A binder for this site had to cover exposed hydrophobic side chains, satisfy the backbone polar groups beside them and accommodate charges around the rim. The target was a DUF1737 domain-containing protein from Gibbsiella quercinecans, and the binder an 85-residue helical miniprotein.

Target sequence: MKAYRYITGPDDAEFCQRITKLLNNGWEIAGPATLTFDTERKRVICGQPITKEISSLEYTDDVDLNAI

Starting binder: SNSESEAEMARIIRATKELGDSSLERQIQALRKKGIDVDDPEFRRLMQEFEQAEAEARSEEELIRMIAAHNRVAAFLSRKLAEHQ

This is the structural model for those sequences.
Amino acid sequence: MKAYRYITGPDDAEFCQRITKLLNNGWEIAGPATLTFDTERKRVICGQPITKEISSLEYTDDVDLNAI
Amino acid sequence: SNSESEAEMARIIRATKELGDSSLERQIQALRKKGIDVDDPEFRRLMQEFEQAEAEARSEEELIRMIAAHNRVAAFLSRKLAEHQ
């Protein structure tokens, strides 16, 4: 199974730490980050697409993509 | 105050430039490792527009324009990857 996640958060160290942990757990960058400016909060929000290949698993609606 | 608000906007803009440049460069390198040539007139135009928007960005409105230009480059790179696969 190739799993997909789109991880979002403000541009800060905590967001970078989340991405780093996922990369160390077999996830790969699946494209460039996209940016949005939150005009109400006056901050930039990043979205980072990532993928992971899990050859021994087939997708069902019961798969928890946050747990793999 | 106005000077504190101007300093905060400048900090946001500087951080956004650093994030955007790093993200695009990382993706360009990843495509090149896959043997995908991204260098064509469309890519050069989009990068020029992004670089111009970066040079002009000093206000919230200009930050929004820089973000839009960044996202157009990102969309181009995503299309190149999709066409290769």

Every structure and outcome here was computed by a model, with no experimental confirmation. The binder began with its first and third helices against the target. Each round was compared with the reference, the best design up to that point, and substitutions always refer to the binder.

## Round 1: position 19

Leu19→Val was predicted to be tolerated. From the first helix, leucine had rested against the target's Asp11, Leu35 and Cys46, which the shorter valine only grazed. Binder Ile67 picked up target Val44, perhaps compensating. The reference kept leucine.

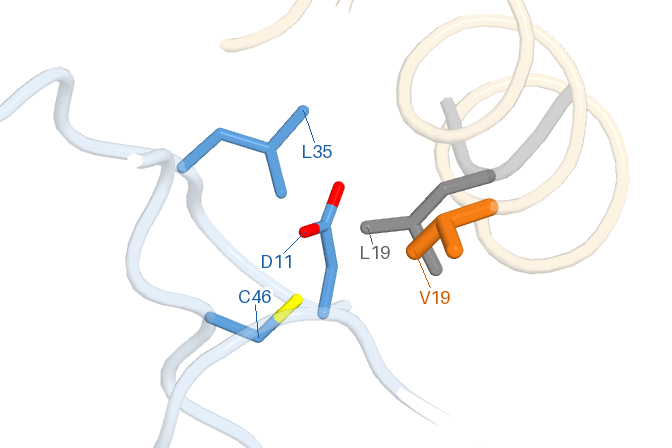
Leu19→Val beside Asp11, Leu35 and Cys46, with the old side chain gray, the new one orange and target residues blue. Only one of the repeated predictions is pictured each time, with dashes for its possible hydrogen bonds; a bond that most other predictions lack is treated as absent in the text.

## Round 2: positions 16 and 78

Thr16→Ile/Ser78→Gly scored below the reference. Thr16 had lain against target Val44, while Ser78, on the third helix, skimmed target Pro32. The variant had no reliable placement, so neither the added bulk nor the flexible glycine could be singled out.

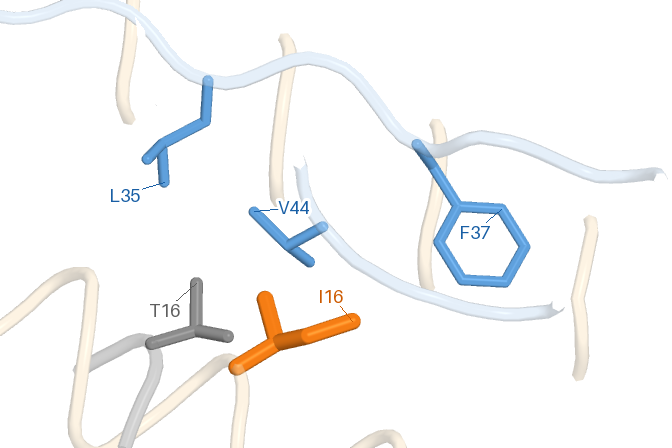
Thr16→Ile with target Leu35, Phe37 and Val44.

## Round 3: position 64

Ile64→Leu made no appreciable predicted difference and was not kept. Both isomers leaned from the third helix onto target Phe37, suggesting that this contact was indifferent to where the side chain branched.

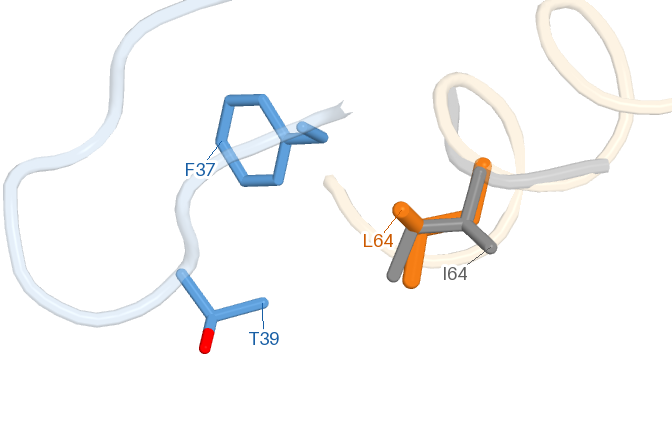
Ile64→Leu near target Phe37 and Thr39.

## Round 4: positions 27, 60, 63 and 64

Gln27→Trp/Glu60→Tyr/Leu63→Tyr/Ile64→His underperformed in silico. Gln27 had covered the target's Gly31 and Pro32. The other three had surrounded target Phe37, with Glu60 also forming a salt bridge to target Lys42. Crowding by rings or loss of that charge pair may have mattered, but the model offered no dependable pose.

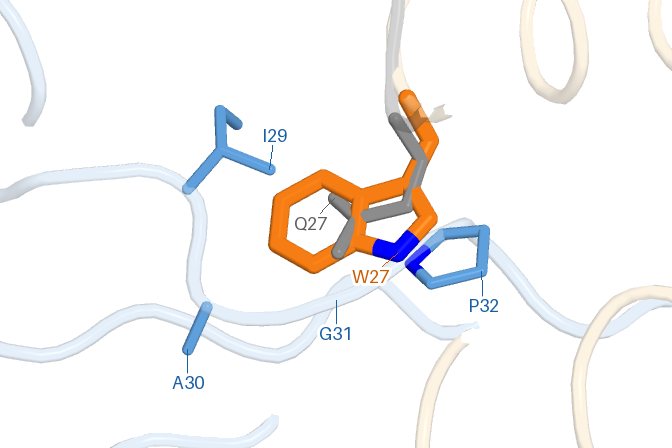
Gln27→Trp with target Ile29, Ala30, Gly31 and Pro32.

## Round 5: position 64

Ile64→Lys scored level with the reference, which stayed unchanged. Lysine still contacted target Phe37, plausibly laying its methylene groups on the ring and leaving its charge in water.

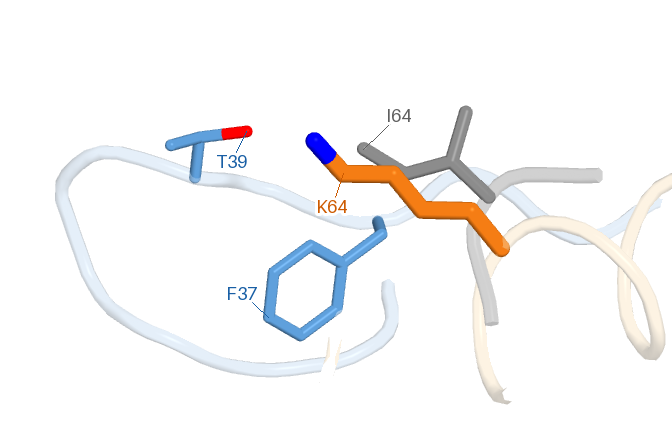
Ile64→Lys near target Phe37 and Thr39.

## Round 6: positions 60 and 63

Glu60→Asp/Leu63→Phe was a predicted loss, and the binder's position became uncertain. Aspartate kept the charge but had less reach toward target Lys42, while phenylalanine needed more room than leucine beside target Phe37. Either could have been responsible.

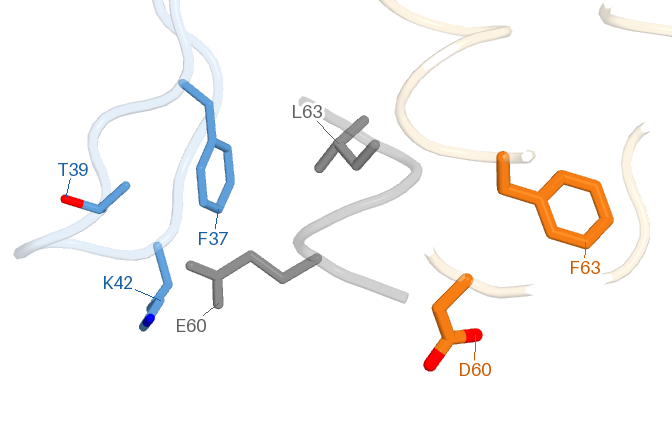
Glu60→Asp/Leu63→Phe, laid onto the earlier pose, with target Phe37, Thr39 and Lys42.

## Round 7: positions 19 and 71

Leu19→Ala/Asn71→Thr was predicted to be damaging. Both residues had engaged target Leu35, Leu19 through packing and Asn71, on the third helix, through a hydrogen bond to its backbone. Shortening them may have weakened both interactions, though no trustworthy pose emerged to show it.

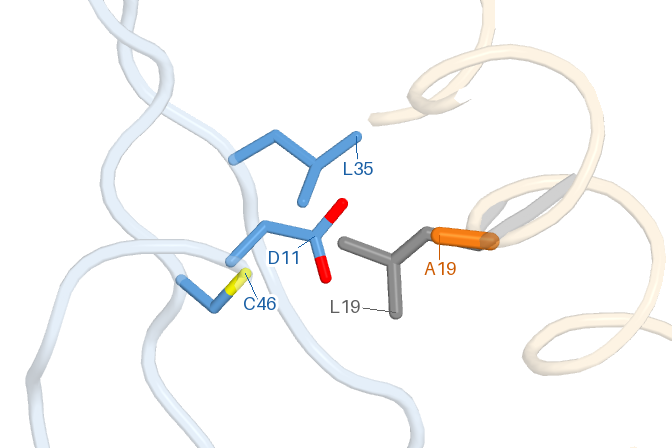
Leu19→Ala, laid onto the earlier pose, with target Asp11, Leu35 and Cys46.

## Round 8: position 74

Ala74→Met scored below the reference. The alanine methyl had sat on target Pro32, and with methionine the model found no convincing arrangement. The third helix probably approached this loop too closely for a long side chain.

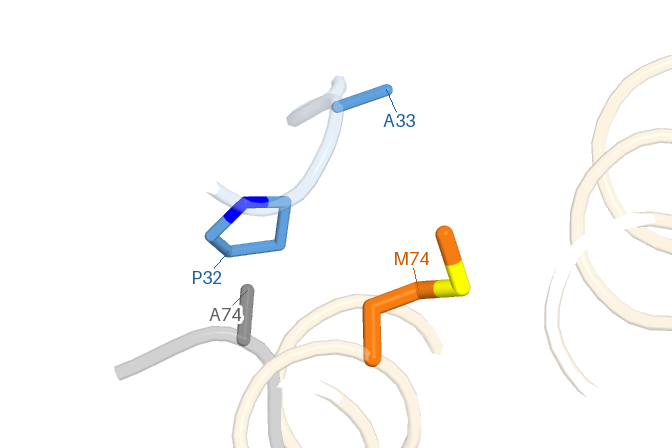
Ala74→Met beside target Pro32 and Ala33.

## Round 9: position 26

Arg26→Leu was a predicted gain and became the reference. Arginine had made no consistent target contact, whereas leucine reached from the first helix to the target's helical Cys16 and Ile19, probably shielding their nonpolar surface. Nearby, binder Gln27 replaced Ser23 as hydrogen-bond partner to the backbone of target Ala33, and binder Ala30 met target Ile29.

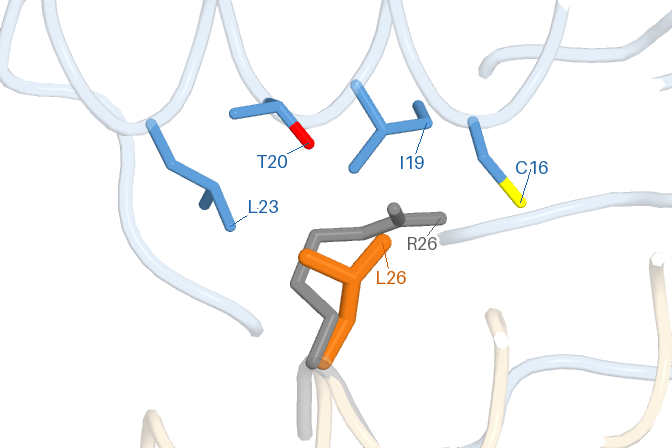
Arg26→Leu, the old binder laid onto the new pose, with target Cys16, Ile19, Thr20 and Leu23.

## Round 10: position 23

Ser23→Thr outperformed the reference in silico and was carried forward. Serine had only brushed the target's Cys16 and Ala33. Threonine settled against Ala33, its extra methyl plausibly filling a small gap. Binder Ser78 gained contact with target Gly31, although Gln27 lost its hold on target Ala33.

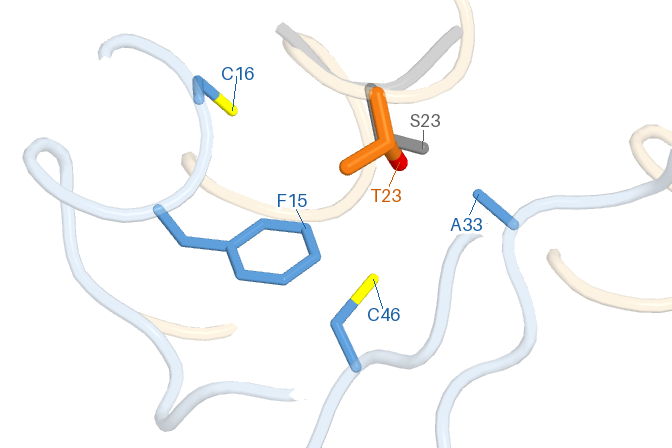
Ser23→Thr among target Phe15, Cys16, Ala33 and Cys46.

## Round 11: positions 19, 25, 39 and 64

Leu19→Val/Glu25→Gly/Asp39→Asn/Ile64→Leu was predicted to be advantageous, and all four were kept. Valine retained target Asp11 but exchanged the target's Leu35 and Cys46 for Asp12 and Cys16. Leu64 stayed on target Phe37, and binder Gln27 reached target Ile29. Positions 25 and 39 made no lasting target contact before or after.

The substitutions at 19 and 64 had each been neutral alone in the starting design. The contacts did not reveal whether the new background, the loss of two negative charges or some combination produced the gain.

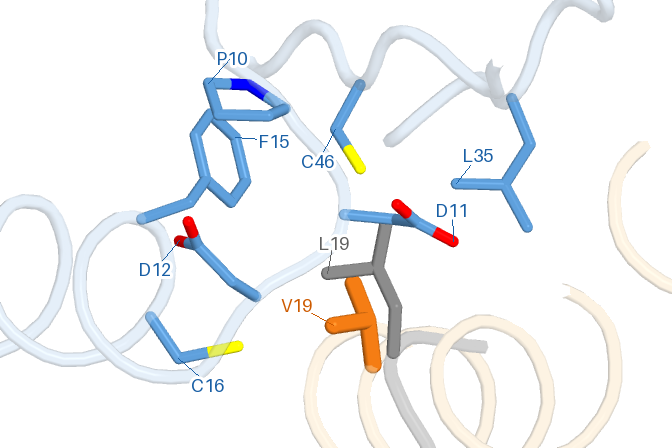
Leu19→Val with target residues including Asp11, Asp12, Cys16, Leu35 and Cys46.

## Round 12: position 27

Gln27→Phe underperformed in silico. The ring kept glutamine's contact with target Ile29 and spread onto the target's Gly31 and Pro32, but the salt bridge from binder Lys34 to target Glu28 disappeared. A rigid ring may have suited this loop less well than a flexible, polar amide.

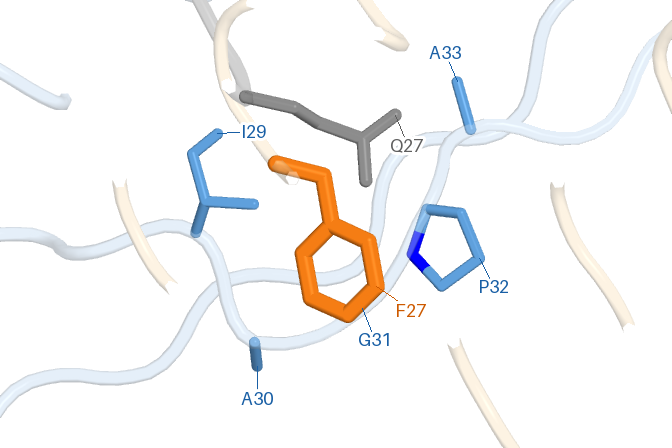
Gln27→Phe along the target loop from Ile29 to Ala33.

## Round 13: position 74

Ala74→Lys was a large predicted loss. As with methionine, a long side chain replaced the methyl on target Pro32 and left no credible pose. This again suggested a shortage of room, perhaps worsened by the cost of burying a charge.

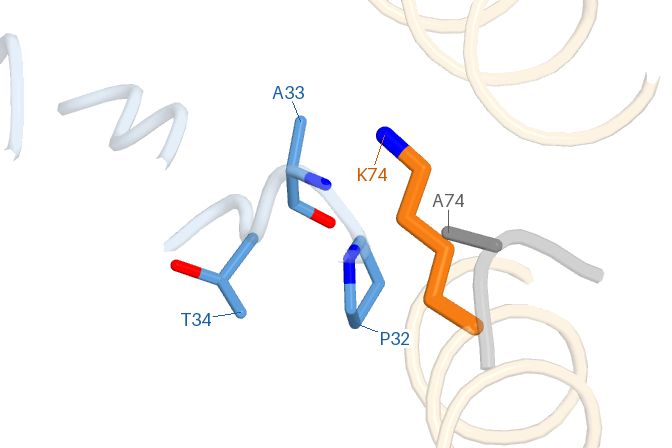
Ala74→Lys beside target Pro32, Ala33 and Thr34.

## Round 14: positions 15, 19, 26 and 74

Ala15→Arg/Val19→Asn/Leu26→Phe/Ala74→Lys scored below the reference. The binder shifted, and Lys74 left target Pro32 for the target's Ala33 and Leu35, forming a salt bridge with target Asp11. Arg15 found no steady partner where alanine had grazed that aspartate. Asn19 lacked valine's contact with target Cys16, which Phe26 now touched.

Binder Thr16 lost its hydrogen bond to target Asp11, while binder Thr23 gained one but left target Ala33. The new salt bridge evidently did not offset the combined changes.

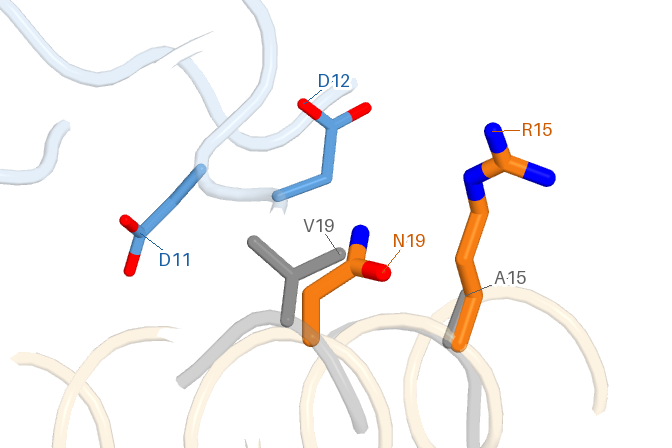
Val19→Asn/Ala15→Arg, the old binder laid onto the new pose, with target Asp11 and Asp12.

## Round 15: position 27

Gln27→Trp was predicted to be severely damaging. Glutamine had touched target Ile29, whereas the indole extended across the target's Ile29, Ala30, Gly31 and Pro32. Broader contact had now accompanied a loss for both aromatics, with the larger faring worse, perhaps because they covered backbone polar groups without satisfying them.

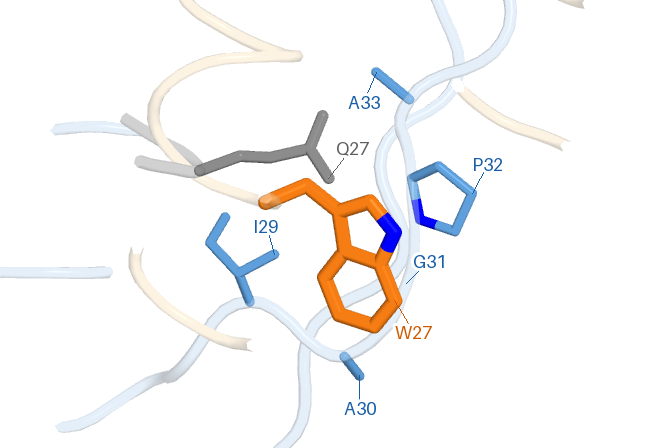
Gln27→Trp along the target loop from Ile29 to Ala33.

## Round 16: position 70

His70→Asp scored far below the reference. From the third helix, histidine had covered the target's Ala33 and Leu35, but aspartate reached only Leu35. Stripping water from a carboxylate beside this nonpolar surface was a likely additional cost.

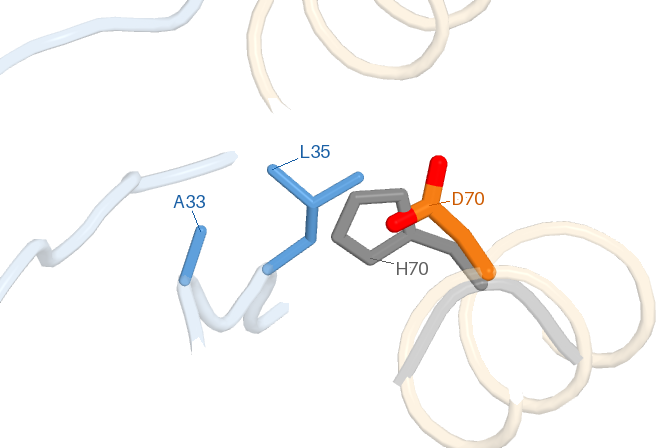
His70→Asp with target Ala33 and Leu35.

## Round 17: positions 76 and 78

Phe76→Leu/Ser78→Ala brought a predicted gain and became the reference. Position 76 had no sustained target contact with either residue. Ala78 preserved serine's contacts with the target's Gly31 and Pro32, and binder Gln27 regained target Pro32. Alanine favors helices and has no hydroxyl to bury, but its contribution was not separated from that of Leu76.

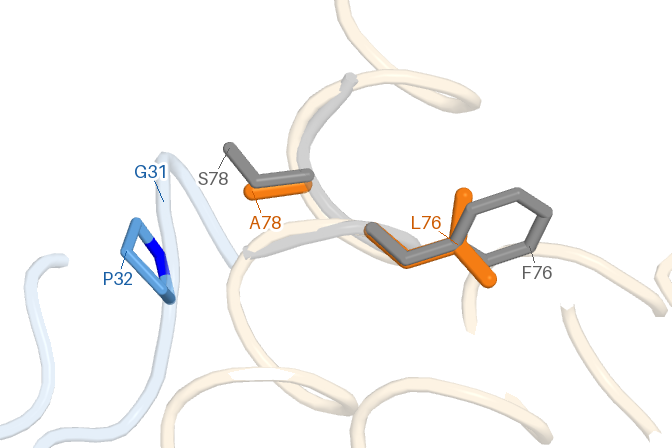
Ser78→Ala/Phe76→Leu with target Gly31 and Pro32.

## Round 18: position 22

Ser22→Gly outperformed the reference in silico and was retained. Serine had pressed against target Cys16, which glycine scarcely touched. Binder Ala15 now packed against target Asp11, and binder Val19 traded target Asp12 for the target's Phe15 and Cys46. Removing a side chain may have let the first helix seat better.

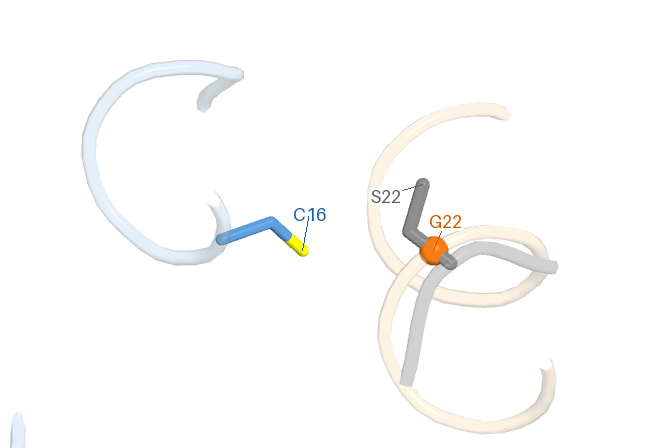
Ser22→Gly beside target Cys16.

## What the target wanted

The design from round 18 was the best overall, scoring far above the start with a confidently predicted interface. It carried Leu19→Val/Ser22→Gly/Ser23→Thr/Glu25→Gly/Arg26→Leu/Asp39→Asn/Ile64→Leu/Phe76→Leu/Ser78→Ala.

Final binder: SNSESEAEMARIIRATKEVGDGTLGLQIQALRKKGIDVNDPEFRRLMQEFEQAEAEARSEEELLRMIAAHNRVAALLARKLAEHQ

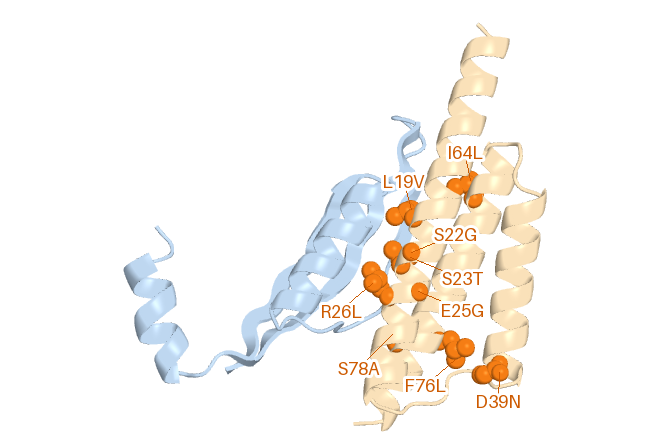
The final complex, with the target pale blue, the binder pale orange and side chains that differ from the start as orange spheres.

On the binder's first helix, the predictions favored compact packing: Val19 against the target's Phe15 and Cys46, Thr23 against its Phe15 and Ala33, and Leu26 against its Cys16 and Ile19, with glycine at 22. On the third helix, aliphatic residues at 63, 64 and 67 covered target Phe37, although 64 also accepted lysine. His70 covered the target's Ala33 and Leu35, and alanines at 74 and 78 fitted against its Pro32.

Polar contacts framed this packing in the final model. Binder Gln27 and Asn71 hydrogen-bonded to the backbone of the target's Ala33 and Leu35, respectively, and binder Thr16 to target Asp11. Salt bridges joined binder Glu60 to target Lys42 and binder Lys34 to target Glu28. Apart from Gln27, none of these binder residues was tested alone.

The clearest things to avoid were aromatics at 27, long side chains at 74 and aspartate at 70. The predictions favored close-fitting nonpolar groups over the target's hydrophobic surface, and small or flexible polar side chains along its Gly31–Pro32 loop.